# A nanobody against a head decoration protein

The target is a head decoration protein from Pseudomonadota, possibly a single domain of it. The site spans a helix and neighbouring strands and loops.

Target sequence: MTVNSVGQNAWVPGVQHDTFIPDQLLSGPLQVVSDTVTILTGSAATYKRGTVLGVITASGKYTLSVATATDGSQVPQAILADDVNATVADTLAGVYLMAEINQNRITFDPSWTLVTLKPALRPFGIFLRDSVQAPAS

Starting nanobody: QWQLVESGGGLVQAGGSLRLSCTASGFTISTYNSGWYRQTAGNEREWVAFINTEGNTDYADSVKGRFTISRDNAKNTVYLQMNSLKPEDTAVYYCATARRRPYPKVSWGQGTPVTVSS

Backbone model:
């Protein structure tokens, strides 16, 4: 499955039901805004749900956000909504543009830390929260 | 060239209200996400309220139900209506705008101080 979601690609609500309060990427009651975007192809462009992405200014394509980049992707602005493999070609994928996000379930380039990533994402409406406590609090 | 200018801050007694304004010049504010943030001495800047280009809003838990963000596109202005103010709301308030396209940019105003007397 690329980013098309035929039956959400054989996944249906309730099929993985047993597993996932701790694995829930979306956290809290914030209104979720999502979109479909183009993920730039690359030999390392296999990304998990929850990967922090930026956009390349020249092309409008999304890639892993690297804080030291100079192509625009150094500004993190989206969270990948489903696993994607773009190693062969540019690939469409869903992203969250506004959401409360479980900070324990995101993946990001080592150039970021949570301390630096939180304030970088807030202006875009993405709020990282420690939802390890969410079911207990 | 283009600027964000906050206004409407000041001294107010607890339980009172203020409306902050953030007026954009040099660009159209409705093409950006906008937010209000606040900062007290010795602390990191805290998010308060958010409005996106389509008018979707959200708020920090500490202000939900008391503060309302809104936008007047004709006046190129984003507002923060602050009701039922508490001494804990004392801070310098900043507006910020962010866009994703054609490339990401975040811009900040210089801030407007709010003091809530107990």
């Amino acid at each position: 499955m690329t980013v098309n979601s035929v039956g959400q690609n054989a996944w249906v609500p309730g099929v993985q039901h047993d597993t996932f309060i701790p694995d829930q990427l979306l956290s809290g009651p914030l209104q979720v805004v999502s979109d479909t975007v183009t993920i730039l192809t690359g030999s390392a462009a296999t990304y998990k749900r929850g990967t922090v992405l930026g956009v390349i200014t020249a092309s409008g394509k999304y890639t892993l956000s690297v804080a030291t980049a100079t192509d625009g992707s150094q500004v993190p602005q989206a969270i990948l909504a489903d696993d994607v493999n773009a190693t062969v070609a540019d690939t469409l994928a869903g992203v969250y543009l506004m959401a409360e996000i479980n900070q324990n379930r995101i993946t990001f380039d080592p150039s970021w830390t949570l301390v630096t990533l939180k304030p970088a994402l807030r202006p875009f409406g993405i709020f990282l929260r420690d939802s390890v406590q969410a079911p207990a609090s | 060239q283009w600027q964000l200018v906050e206004s409407g801050g000041g001294l107010v007694q607890a339980g009172g209200s203020l409306r902050l304004s953030c007026t954009a010049s040099g660009f159209t504010i409705s093409t950006y996400n906008s937010g209000w943030y606040r900062q007290t001495a010795g602390n990191e800047r805290e998010w308060v309220a958010f409005i996106n280009t389509e008018g979707n809003t959200d708020y920090a838990d500490s202000v939900k139900g008391r503060f309302t963000i809104s936008r007047d596109n004709a006046k190129n202005t984003v507002y923060l209506q602050m009701n039922s103010l508490k001494p804990e709301d004392t801070a310098v308030y900043y507006c910020a705008t962010a866009r994703r396209r054609p490339y990401p940019k975040v811009s900040w105003g210089q801030g407007t101080p709010v003091t809530v007397s107990s």

All structures and outcomes here are computed predictions, with no experimental confirmation. Numbering is sequential along each chain and follows no antibody scheme. Each design makes substitutions in the template, meaning the best nanobody so far.

## CDR3 and CDR2 around the target helix

Q: Ala98 in CDR3 rests against target Pro123 and Phe124. Should I worry about changing Ala98 to Val?

A: Yes, binding is predicted to worsen, and the template stays. No reliable bound arrangement emerges. Valine's branching close to the backbone may fit poorly here.

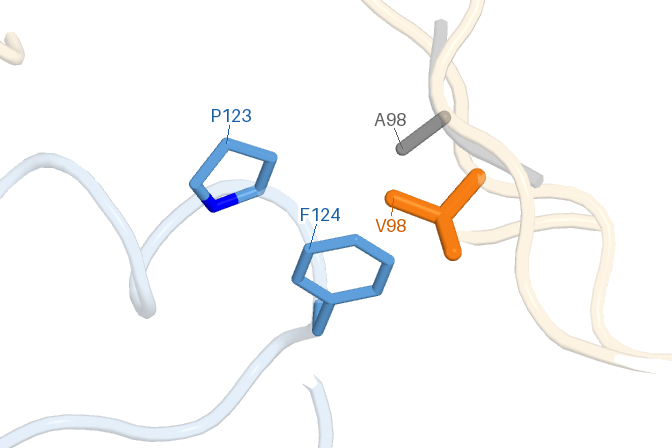
Ala98 to Val beside target Pro123 and Phe124, with the old side chain gray, the new one orange and target residues blue. Only one of the repeated predictions is pictured each time, with dashes for its possible hydrogen bonds; the text goes by what most predictions agree on, which may be fewer bonds.

Q: At that same contact, does Ala98 to Tyr bind more tightly or more loosely than the template?

A: Neither; predicted binding is similar, and alanine stays. The nanobody shifts, with Tyr98 touching only target Pro123, and contacts with target Gln31 and Phe127 are lost. Size alone evidently cannot explain valine's result.

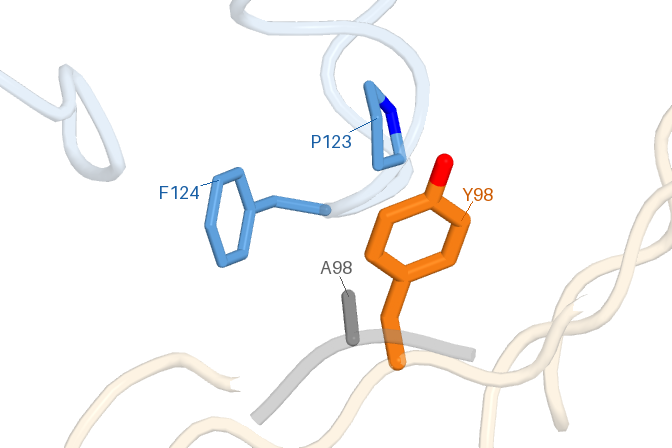
Ala98 to Tyr beside target Pro123 and Phe124.

Q: Phe50 in CDR2 meets target Met98 and Gly125, while Pro104 in CDR3 meets target Val75 and Phe124. Does Phe50 to Val with Pro104 to Gly improve binding?

A: No, the pair is predicted to be roughly neutral and is not kept. Val50 meets target Phe127, Gly104 only grazes the surface, and binder Asn56 gains a hydrogen bond to target Gln31. Gains and losses may cancel.

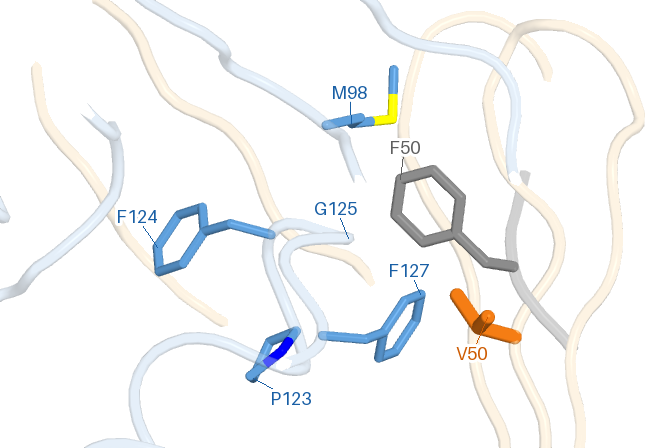
Phe50 to Val near target Met98, Gly125 and Phe127.

Q: Arg101 in CDR3 has no lasting target contact. Is Arg101 to Gly a cause for concern?

A: No, it is predicted to enhance binding greatly, and this design becomes the template. The Gly101 backbone hydrogen-bonds to target Gln77. Binder Pro102 settles against target Val55 and bonds through its backbone to target Thr57, while binder Asn56 reaches target Met98. Glycine's small size and flexibility probably let the loop lie closer.

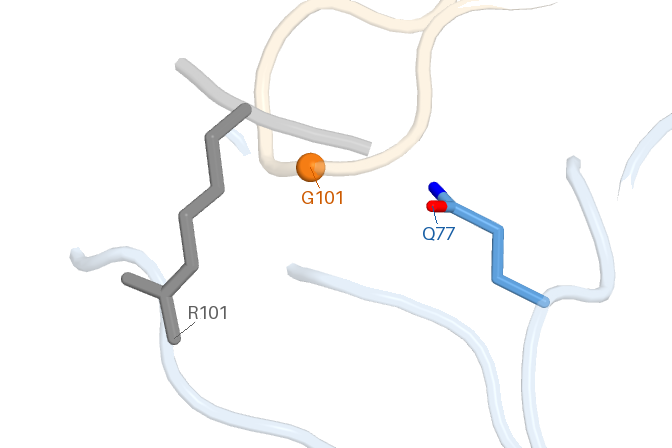
Arg101 to Gly beside target Gln77.

Q: Binder Phe50 now covers target Met98, Phe124, Gly125 and Phe127. Does Phe50 to Arg tighten or loosen binding?

A: It loosens predicted binding greatly and is dropped. No dependable placement is found, plausibly because burying a charge in this nonpolar patch is costly.

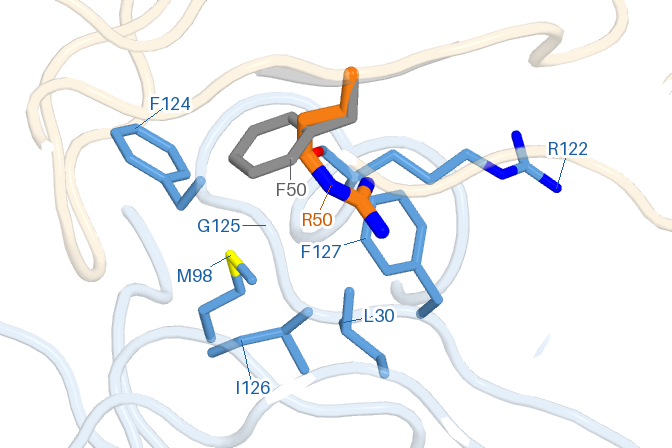
Phe50 to Arg, overlaid on the template's pose, near target Met98, Phe124 and Phe127.

Q: Arg99 in CDR3 only brushes target Phe124. Does Arg99 to Tyr improve binding?

A: No, predicted binding is worse, so arginine stays. Tyr99 also just brushes that residue, while binder Asn56 and Asp58 gain contacts with target Val33 and Phe127, respectively. These contacts do not explain the decline.

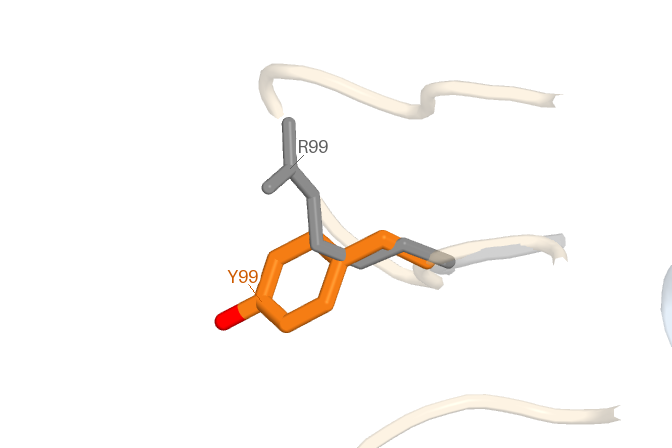
Arg99 to Tyr, with no target residue close enough to draw.

## The flanks of the site

Q: Asp58 in CDR2 touches target Leu30 and lies near the similarly charged target Glu100, while Val106 in CDR3 touches target Pro123. Should I worry about Asp58 to Phe with Val106 to Ile?

A: No, binding is expected to improve, and both substitutions enter the template. Phe58 lies against target Leu30, Glu100 and Phe127, and Ile106 spans target Pro123 and Phe124. Binder Asn33 gains a hydrogen bond to the target Pro123 backbone. Less charge repulsion and fuller nonpolar contact may both help, but neither substitution is tested alone.

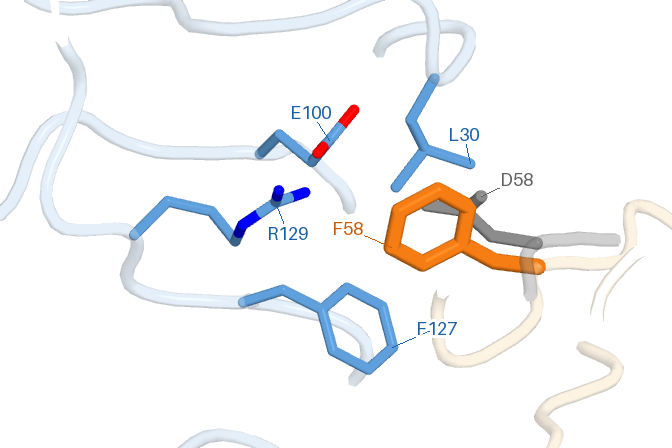
Asp58 to Phe among target Leu30, Glu100, Phe127 and Arg129.

Q: The binder's own Thr57, in CDR2, skims target Leu30. Is binding tighter or looser with Thr57 to Ile?

A: Neither; it is modelled as about equal, and the template stands. Ile57 makes no lasting contact. Framework Tyr37 and Glu44 engage target Arg122 and Lys118, respectively, but binder Asn33, Trp47 and Asn56 lose contacts, perhaps an even trade.

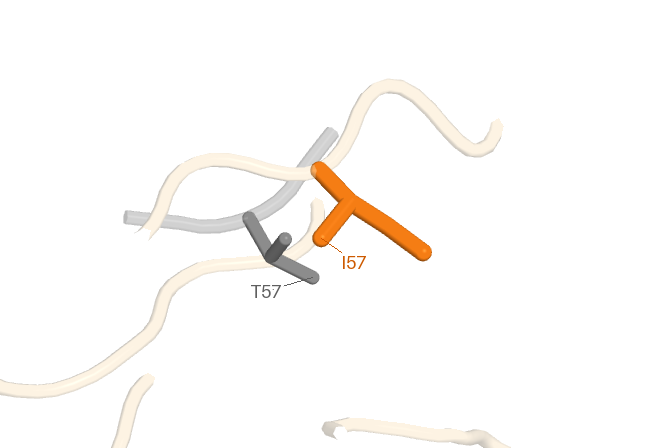
Binder Thr57 to Ile, with no target residue close enough to draw.

## The CDR3 loop and the central patch

Q: Arg100 in CDR3 lies along target Leu97 and Phe124 and hydrogen-bonds to their backbones. Does Arg100 to Ala improve binding?

A: No, it worsens predicted binding and is set aside. Ala100 retains only nonpolar contact with target Phe124, and the nanobody shifts, exchanging contacts elsewhere. Losing arginine's hydrogen bonds is a likely cause.

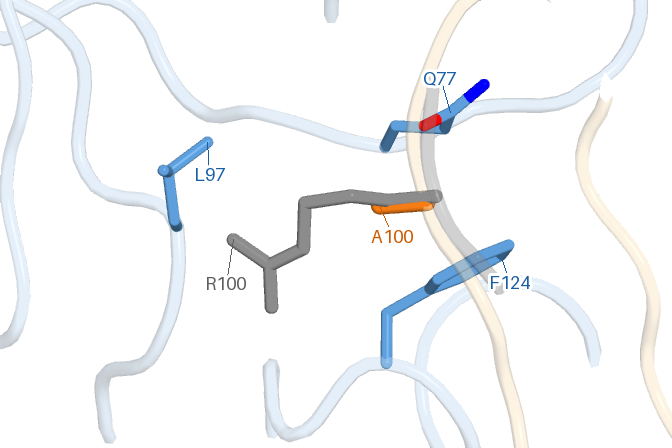
Arg100 to Ala near target Gln77, Leu97 and Phe124.

Q: The backbone of binder Gly101 bonds to target Gln77. Is Gly101 to Asp a cause for concern?

A: Yes, predicted binding worsens sharply, so glycine stays. The complex has no trustworthy arrangement. Since both aspartate and arginine trail glycine, the loop may need either the space or the backbone shape that glycine allows.

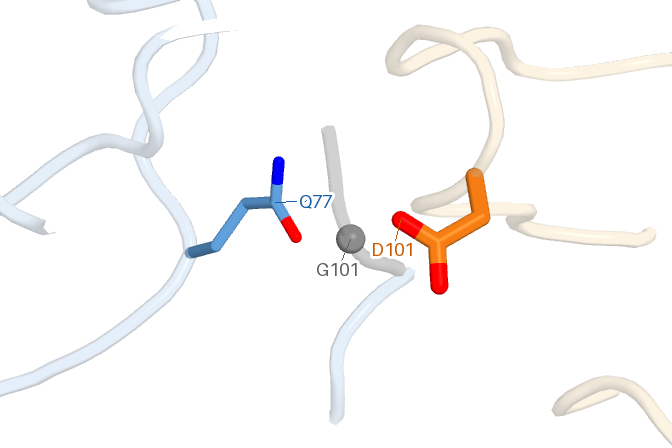
Gly101 to Asp, overlaid on the template's pose, beside target Gln77.

Q: Binder Phe50 still covers the patch around target Met98 and Phe127. Does Phe50 to His bind more tightly or more loosely?

A: Far more loosely, by prediction, and it is not kept. The nanobody moves, His50 hardly reaches target Met98, and binder Asn33, Asn56 and Phe58 lose contacts. Histidine's ring is probably too polar for this surface.

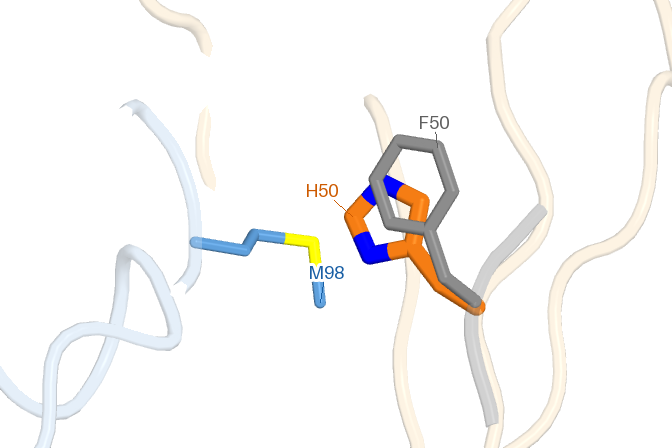
Phe50 to His beside target Met98, with the old binder overlaid on the new pose.

Q: Binder Phe50 sits on that patch, and binder Arg100 bonds to the target backbone. Does Phe50 to Leu with Arg100 to Phe improve binding?

A: No, computed binding is far worse, and the template stands. Leu50 touches target Pro123 and Phe127, while Phe100 touches target Met98 and Phe124 without arginine's hydrogen bonds. Their loss may matter, though the two substitutions' effects cannot be separated.

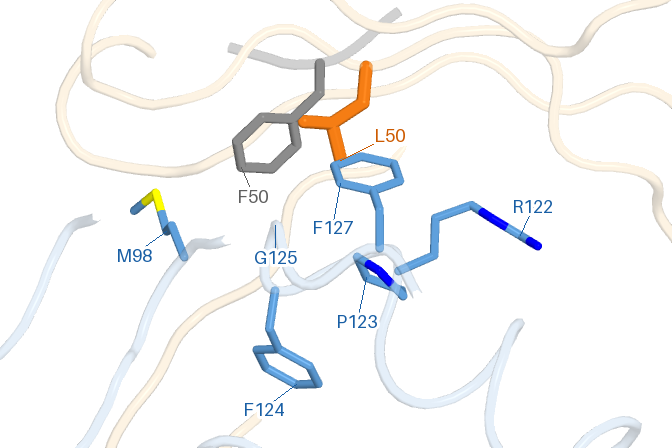
Phe50 to Leu near target Met98, Pro123 and Phe127.

## CDR1 and CDR3 around target Phe124

Q: Asn33 in CDR1 hydrogen-bonds to the target Pro123 backbone. Should I worry about Asn33 to Leu?

A: No, predicted binding improves, and this design becomes the template. Leu33 nestles against target Met98 and Phe124. The nanobody shifts, bringing framework Tyr37 onto target Arg122 and Phe127, while binder Trp47, Phe50 and Asn52 give up some contacts. Nonpolar contact and the new seating appear to outweigh the lost bond.

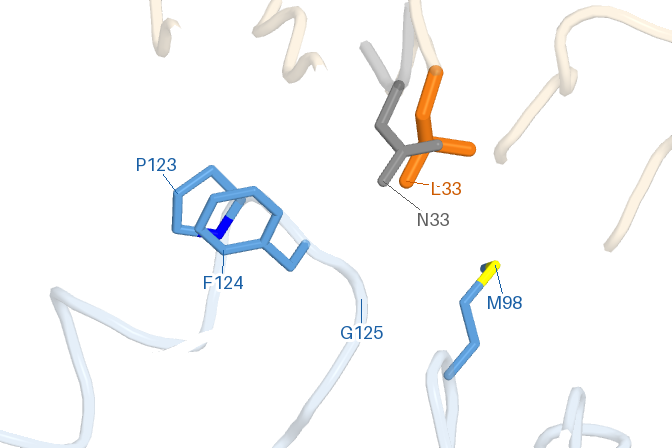
Asn33 to Leu near target Met98, Pro123 and Phe124.

Q: Binder Arg100 still bonds to the backbones of target Leu97 and Phe124. Is binding tighter or looser with Arg100 to Met?

A: Much looser in the prediction, so arginine stays. No convincing bound arrangement appears. Methionine is long but, like alanine and phenylalanine, has no side-chain hydrogen-bond donor, which this position seems to need.

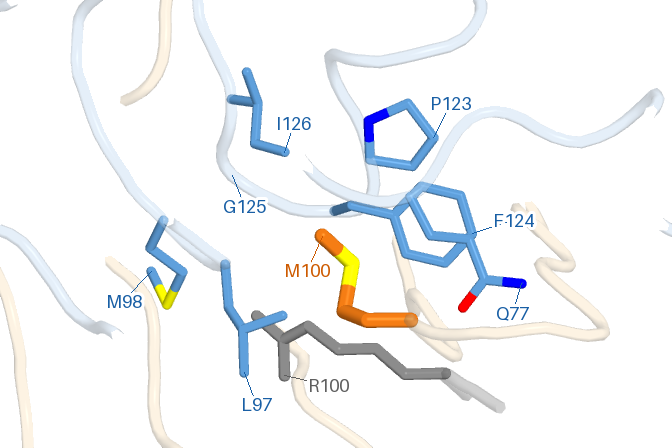
Arg100 to Met, overlaid on the template's pose, near target Gln77, Leu97 and Phe124.

Q: Binder Leu33 touches target Met98 and Phe124. Does Leu33 to Trp improve binding?

A: No, modelled binding is worse, and leucine stays. Trp33 touches only target Met98, and binder Phe50 loses target Gly125. The larger side chain may disturb the fit across the patch.

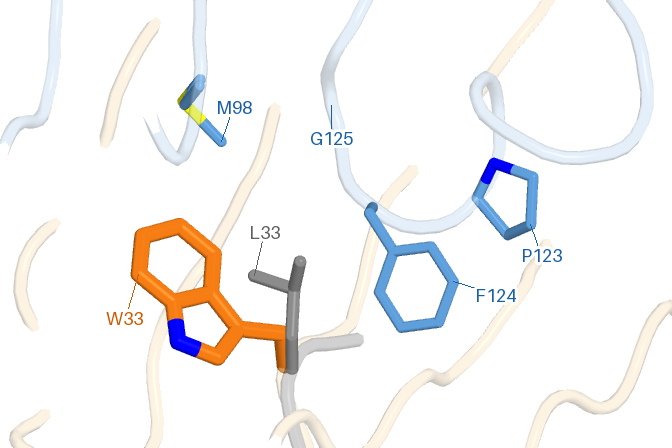
Leu33 to Trp near target Met98, Phe124 and Gly125.

## The whole interface

The best design carries Asn33 to Leu, Asp58 to Phe, Arg101 to Gly and Val106 to Ile. It is predicted to bind far better than the starting nanobody, through a confidently modelled interface.

Final nanobody: QWQLVESGGGLVQAGGSLRLSCTASGFTISTYLSGWYRQTAGNEREWVAFINTEGNTFYADSVKGRFTISRDNAKNTVYLQMNSLKPEDTAVYYCATARRGPYPKISWGQGTPVTVSS

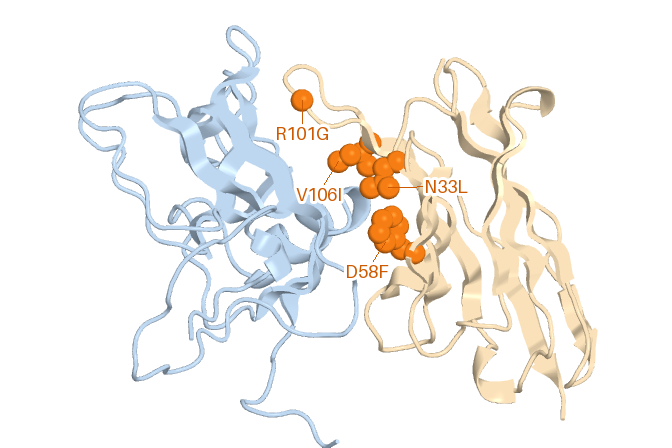
The final complex, with the target pale blue, the binder pale orange and side chains that differ from the start as orange spheres.

The predictions favor nonpolar cover over target Met98, Pro123, Phe124 and Phe127, supplied by binder Leu33, Phe50 and Ala98. Binder Phe58 and Ile106, favored as a pair, extend that cover. In CDR3, the predictions favor Arg100 for hydrogen bonds to the target backbone, and Gly101 for a loop that reaches target Gln77 and Thr57. The framework also takes part: Tyr37, Arg45 and Trp108 meet target Arg122, Trp47 meets target Phe127, and Glu44 forms a salt bridge with target Lys118.

On the binder, the predictions disfavor charged or polar side chains at 50, replacing Arg100 with a nonpolar residue, and arginine or aspartate at 101. Tryptophan at 33, valine at 98 and tyrosine at 99 are also expected to weaken binding.